Side-chain substitutions in a minibinder designed against Cts2N

Cts2N is a protein of the type VI secretion system of Enterobacteriaceae, and the sequence used here may represent one domain of it. The site centred on two of its strands and the loop between them. No binding was measured; all structures and outcomes below were computed predictions.

Target sequence: MDITSVVIDVAQDANDNAPVAVDIVAISDPILIAQIQSLSAEQWFNAKPQFLRDAPNALHIWSLELVPGSHFVSETNPLKGLSADAILLFARYRSEGEHRLRLDETTSLHLLLMTNDIALAPEQGR

Starting binder, 87 residues: MELEELKSPRDAIRYLAEFLSELRKARDREERREALERLTKLKRQFRRYSGFSKRDIRRLKRIAEKFGADFGYRKGRYSLVIFREDR

The two are predicted to dock like this:
Amino acid sequence: MDITSVVIDVAQDANDNAPVAVDIVAISDPILIAQIQSLSAEQWFNAKPQFLRDAPNALHIWSLELVPGSHFVSETNPLKGLSADAILLFARYRSEGEHRLRLDETTSLHLLLMTNDIALAPEQGR
Amino acid sequence: MELEELKSPRDAIRYLAEFLSELRKARDREERREALERLTKLKRQFRRYSGFSKRDIRRLKRIAEKFGADFGYRKGRYSLVIFREDR
């Protein structure tokens, strides 16, 4: 896991004015990567309890719930230093969409939680 | 507890502590949803309320930390994020 800093900006009207659940999932098993990497956020959150029961040591998850309009900044995260072959982010929106990002080589995460979907902010400074 | 319009920093502190306690004690999805809804409404009221001192903000942050959350104020924006679930 290479992520060292995290910024999350949440639109005031995100997710029909409801909190957004975000999971950042570090996966160290190629079979699990194949199963999880194509899930929508809805499918991930529905299947998450079963994945944790079946493979508790191959998944490490940082779970957040962000209230609309929030601006979150962290220079630490619970996944720092973990060995992982894939890093996925899921955001549970009510609207249709994959709501998924792959972050395998990201070091500075700047996530936008827009009205109905997520995006990475353009990088500042090189 | 019903959320009324904020009249003092003490009200904000009391509501934040109560609603985060409700969230922590929630035993099913409906109770959790209700607590999160109350927290969302409370945060919206912070935008309308202008009487917080820096000391009040620090106290709100300490309360949030007690219940596994992060409360913040930066560049005119109030922030509320709940940590951990499912562990």

The binder's second strand paired with the target backbone, L80 with target V67 and I82 with target E65. Binder V81 and F83 lay against target L64 and F72, while the binder's second helix ran past target E65 and V67. Each candidate was made from the best design so far, called the reference, and compared with it. All substitutions were in the binder.

The first candidate carried R44->Q, D70->Y and Y78->H, which together were predicted to be harmless, though without benefit. Tyrosine at position 70, in the first strand, rested on target F72 as aspartate had, and positions 44 and 78 still only grazed the target. The starting design remained the reference.

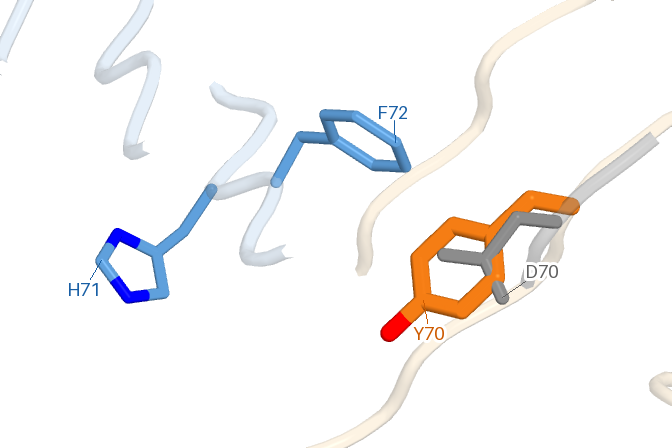
D70->Y is shown near target H71 and F72, with the old side chain gray, the new one orange and target residues blue. These views use one predicted model apiece and draw its polar contacts as dashes; the text counts only contacts that most of the models share.

With R32->K, I82->L and E85->D, the modelled interface deteriorated sharply, and the binder could not be placed reliably. Helix residue R32 had formed a salt bridge with target E65, whereas E85 had no lasting contact. Leucine favors strands less than isoleucine does, so it may have loosened the backbone pairing.

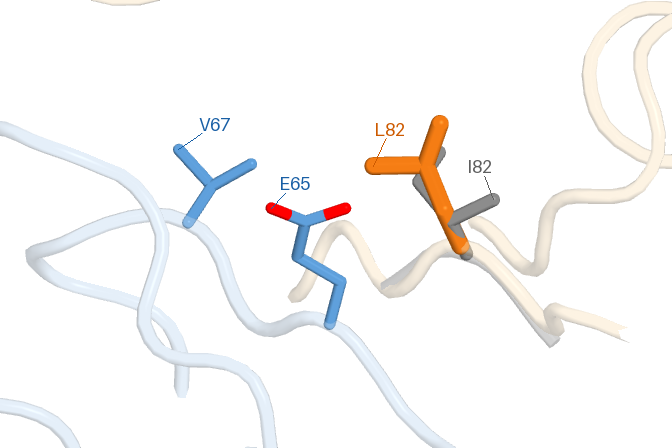
I82->L is shown with target E65 and V67.

A candidate combining R29->L, D70->N and E85->N came out behind in the prediction. Leucine removed a positive charge near target R92 but made no stable contact, and asparagine 70 stayed on target F72. Binder R77 lost its hydrogen bond to the backbone of target V10. Any relief from charge repulsion was apparently outweighed.

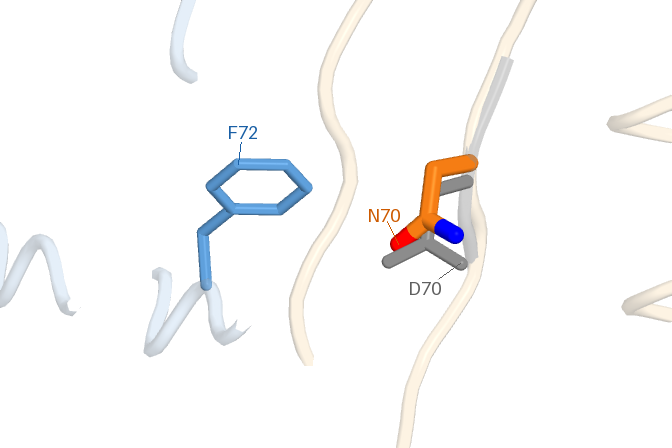
D70->N is shown beside target F72.

L36->S, Y78->L and I82->H gave a much poorer predicted binder. In the helix, serine 36 exchanged leucine's packing against target E65 for contact with target P19 and a hydrogen bond to the backbone of target N17. Position 78 stayed peripheral and histidine 82 kept the strand pairing. Lost hydrophobic bulk at 36 and 82 was a plausible cause.

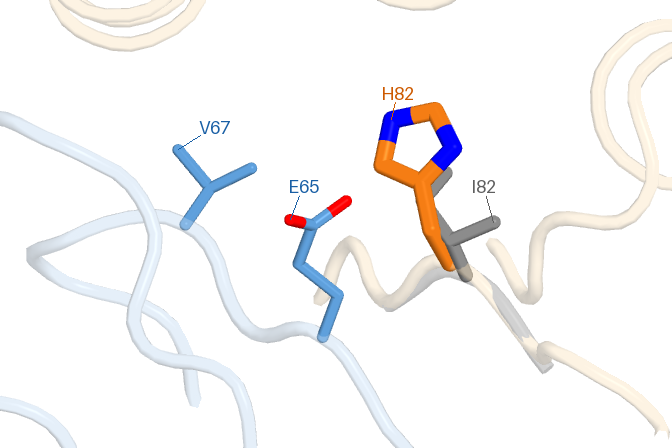
I82->H is shown with target E65 and V67.

The set K43->Y, S79->Q and V81->A was predicted to be very harmful and left no dependable binding arrangement. K43 and S79 had hydrogen-bonded to the target backbone at P68 and H71, respectively. V81 had covered target L64, L66 and F72, a hydrophobic patch that alanine was probably too small to fill.

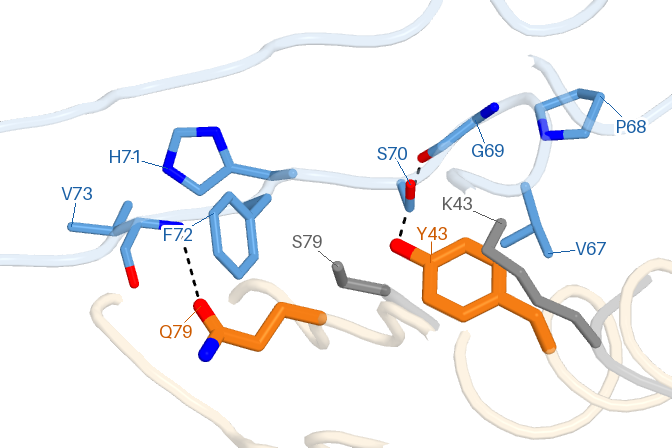
K43->Y and S79->Q are shown along target V67 to V73.

The candidate bearing R32->A, L80->K and V81->I was far inferior by the score, and its placement was uncertain. Alanine could not sustain the salt bridge to target E65, and lysine brought a charge where L80 had lain against nonpolar target V67. Either could have masked the effect of the modest enlargement at 81.

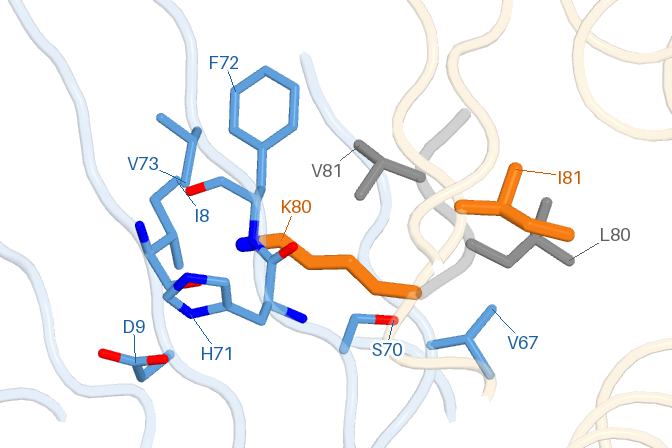
V81->I and L80->K are overlaid on the earlier design's pose, near target V67, S70, H71 and F72.

K43->R, L80->A and I82->E came out far behind in the prediction, with no convincing position on the target. Although L80 and I82 had bonded to the target through their backbones, their side chains probably helped hold the strand in shape. Alanine and glutamate are poorer strand formers, and alanine offered less surface to target V67.

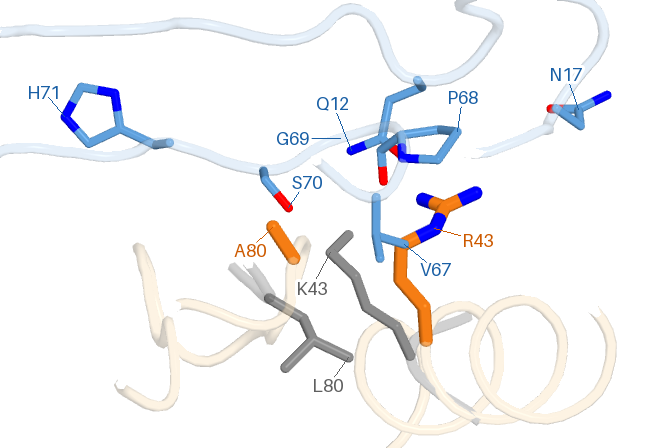
K43->R and L80->A are overlaid on the earlier design's pose, near target Q12, N17 and V67 to H71.

After D70->N, L80->F and I82->L, the modelled interface deteriorated severely. The complex was too uncertain to show new contacts. Both strand substitutions remained hydrophobic, suggesting that shape also mattered opposite target V67 and E65, although the change at 70, beside target F72, may have contributed.

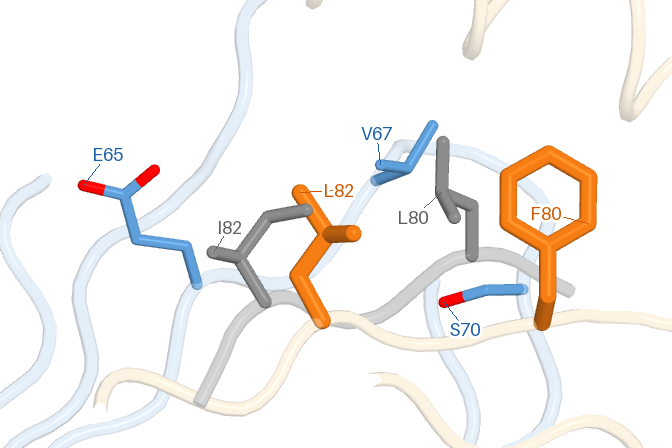
L80->F and I82->L are shown with target E65, V67 and S70.

R77->Q, Y78->F and S79->Q produced a far poorer predicted binder. R77 had made a salt bridge with target D9 and hydrogen bonds to the target backbone at V10, G69 and S70; neutral glutamine bonded only to target Q12. Glutamine 79 lost serine's bond to target H71, and phenylalanine 78 made no consistent contact. This end of the strand seemed to have lost its polar anchoring.

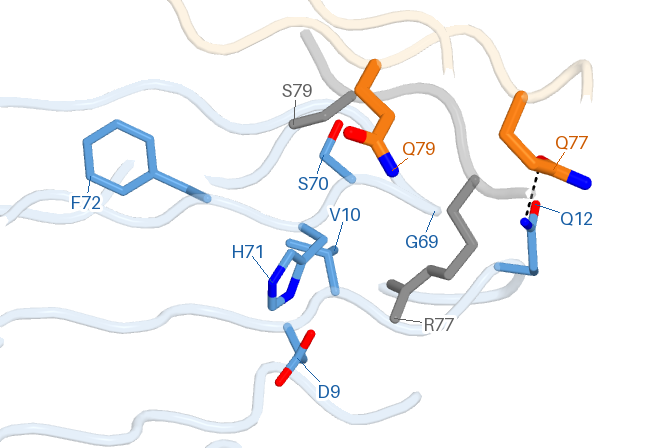
R77->Q and S79->Q are shown with target D9, V10, Q12 and G69 to F72.

Together, L36->V, E85->K and R87->H were predicted to be strongly harmful. The shorter valine touched target P19 instead of E65, while loop positions 85 and 87 remained free. Binder T40 and K43 both lost their packing against target V67, which suggested that the helix had shifted.

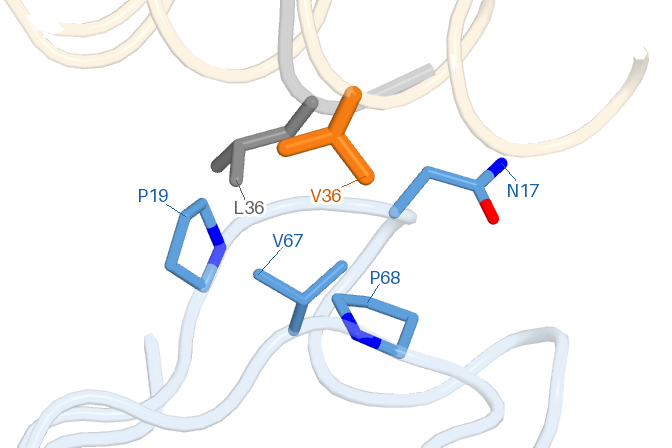
L36->V is shown near target N17, P19, V67 and P68, with the old binder laid onto the new pose.

The candidate with R32->W, I82->V and F83->H was inferior by the score. Tryptophan only brushed target E65, where arginine had paired with its charge. Valine preserved the backbone pairing, and histidine still met target L64 and F72. The missing salt bridge, or a more polar ring on that hydrophobic patch, could explain the decline.

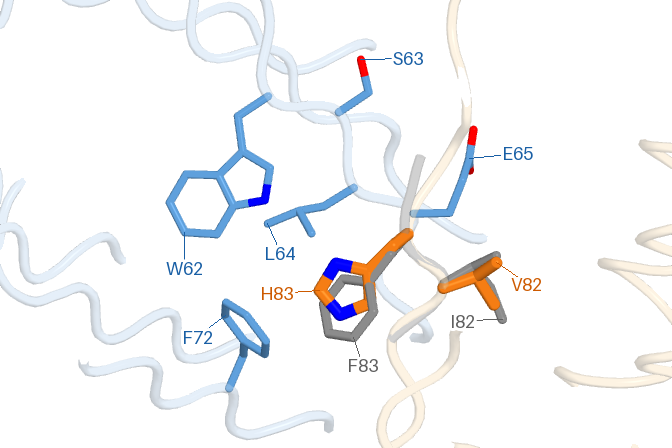
F83->H and I82->V are shown with target W62 to E65 and F72.

L36->S, R74->N and V81->M fell far behind in the prediction, and no trustworthy complex emerged. L36 had contacted target E65, and R74, in the first strand, target H71 and V73. Shortening both may have cost packing, while the long, flexible methionine may have fitted poorly among target L64, L66 and F72.

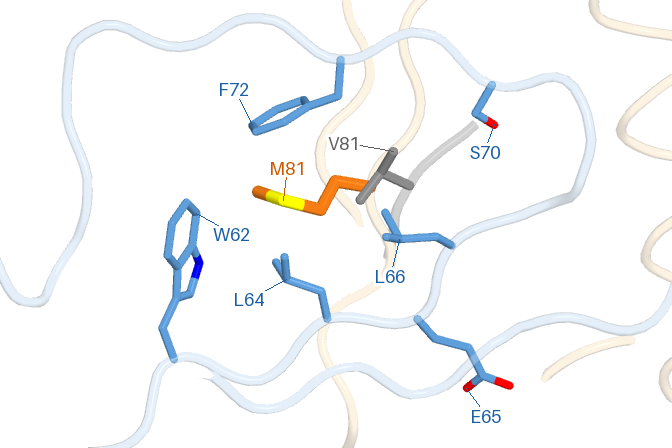
V81->M is shown among target W62, L64, L66 and F72.

With K43->W, I82->W and R87->K, the modelled interface deteriorated greatly. Tryptophan 82 added packing on target P19, E65 and V67 and a hydrogen bond to E65, while tryptophan 43 retained contact with target V67 and P68. Binder T40, however, came off target V67. The large rings may have gained their contacts at the expense of the helix's fit.

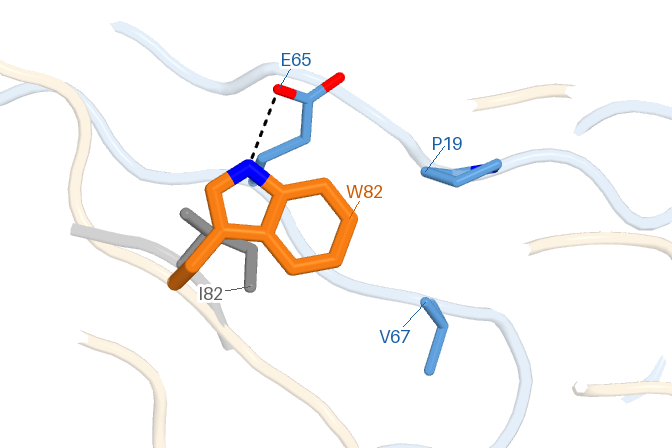
I82->W is shown with target P19, E65 and V67.

E37->N, K43->V and R87->Q gave a better predicted binder, which became the reference. Valine 43 kept only the contact with target V67, a natural partner for a small nonpolar group. Binder R47 gained hydrogen bonds to target Q12 and the backbone of target P68, perhaps using room vacated by lysine. Asparagine 37 made no regular contact and glutamine 87 skimmed target L52, I61 and S63, but the individual contributions could not be separated.

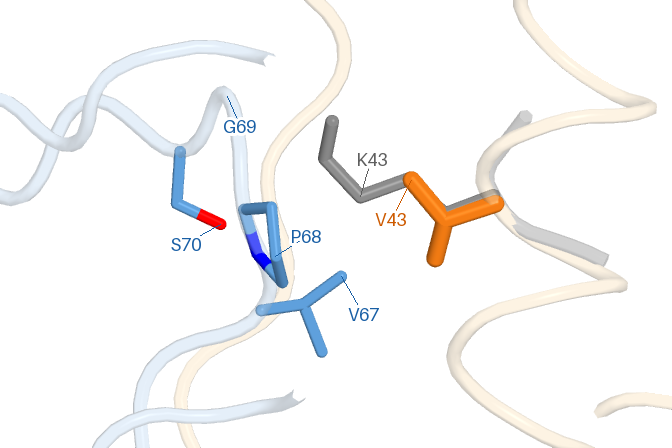
K43->V is shown beside target V67, P68, G69 and S70.

On this new reference, V43->W, I82->N and Q87->Y were predicted to be highly harmful. Tryptophan still met target V67, asparagine added a hydrogen bond to target E65, and tyrosine lost glutamine's faint contacts. These contacts did not explain so large a decline; bulk at 43 or asparagine's weak preference for strands might.

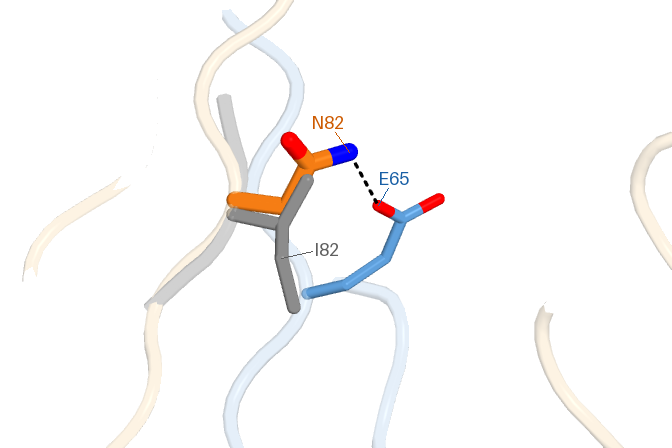
I82->N is shown beside target E65.

With L23->A, R44->M and I82->V, the modelled interface improved, and all three were carried forward. Position 23, in the first helix, had no persistent target contact, methionine 44 grazed target P68 instead of N17, and valine 82 maintained the strand pairing. Binder R29 and R32 gained packing on target R92 and E65, respectively, although binder R33 approached the like charge of R92 and binder R47 lost its bond to target Q12. The smaller side chains may have let the second helix settle closer.

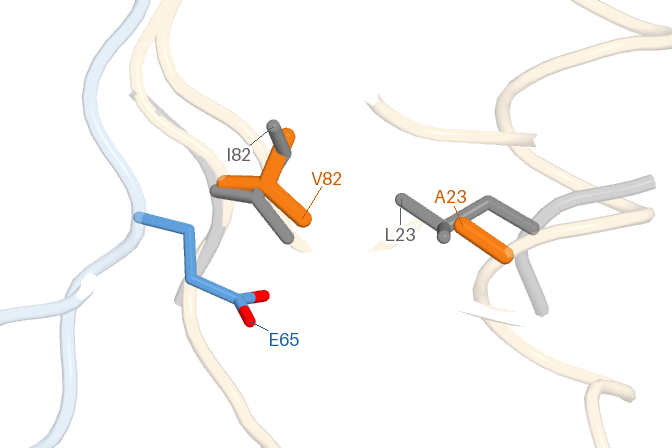
I82->V and L23->A are shown with target E65.

The candidate carrying L36->A, K75->R and L80->F was greatly inferior by the score and could not be positioned with confidence. In the reference, L36 lay on target P19 and E65, and loop residue K75 formed a salt bridge with target D9. Arginine preserved that charge, so lost packing at 36 or crowding at 80 seemed likelier causes.

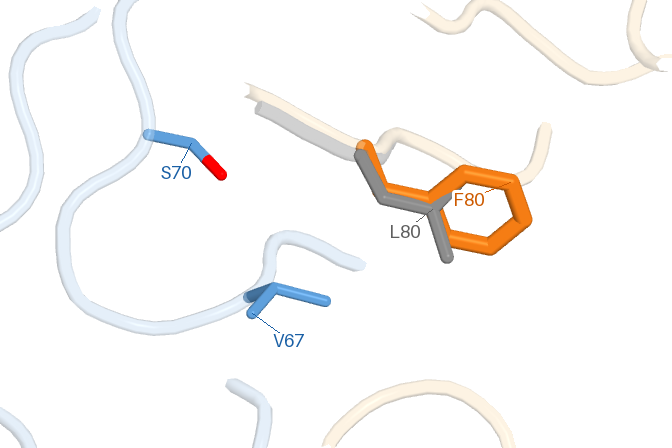
L80->F is shown with target V67 and S70.

L80->Q, V81->T and F83->L came out far behind in the prediction, without a reliable binding geometry. Polar groups replaced the nonpolar side chains that had faced target V67 and the L64, L66 and F72 patch, and position 83 lost its ring. This probably eroded the hydrophobic centre of the interface.

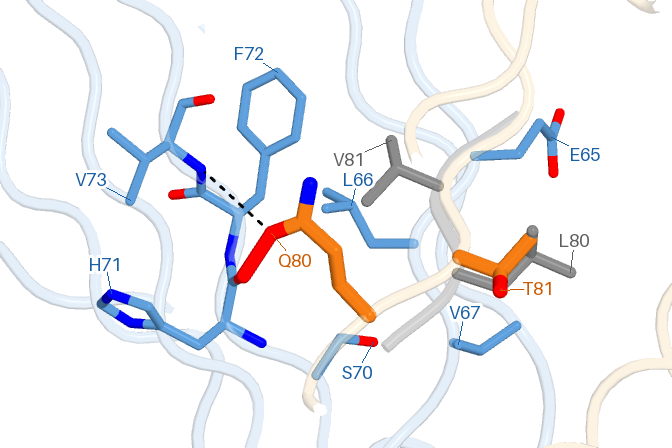
L80->Q and V81->T are shown with target E65 to V67 and S70 to V73.

The best design therefore carried L23->A, E37->N, K43->V, R44->M, I82->V and R87->Q. It was a far better predicted binder than the starting design, and its interface was modelled with confidence.

Final binder: MELEELKSPRDAIRYLAEFLSEARKARDREERREALNRLTKLVMQFRRYSGFSKRDIRRLKRIAEKFGADFGYRKGRYSLVVFREDQ

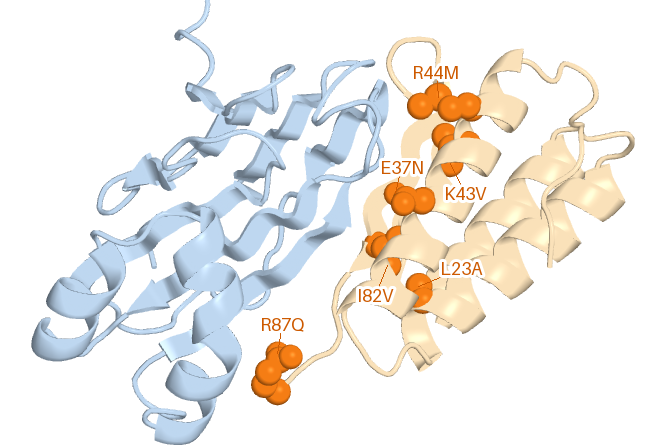
The final complex is shown with the target pale blue, the binder pale orange and side chains that differ from the start as orange spheres.

For this target, the predictions favored a binder strand paired with the backbone from target S63 to H71, with leucine at binder position 80 against target V67, and valine at 81 and phenylalanine at 83 on the patch around target L64 and F72. Every candidate altered at 80 or 81 lost its reliable placement, although each carried other substitutions too. Position 82 appeared to need a beta-branched hydrophobic residue, valine or isoleucine.

Around the strand, the predictions favored binder arginine 32 against target E65, leucine 36 on target P19 and E65, and a compact valine 43 on target V67, with arginine 47 reaching the target backbone. The favored design also retained basic residues at 75 and 77, near target D9 and G69, and serine at 79. The results argued against aromatic bulk at 43, 80 or 82, shorter side chains at 36, and polar residues from 80 to 83, even where these added a hydrogen bond.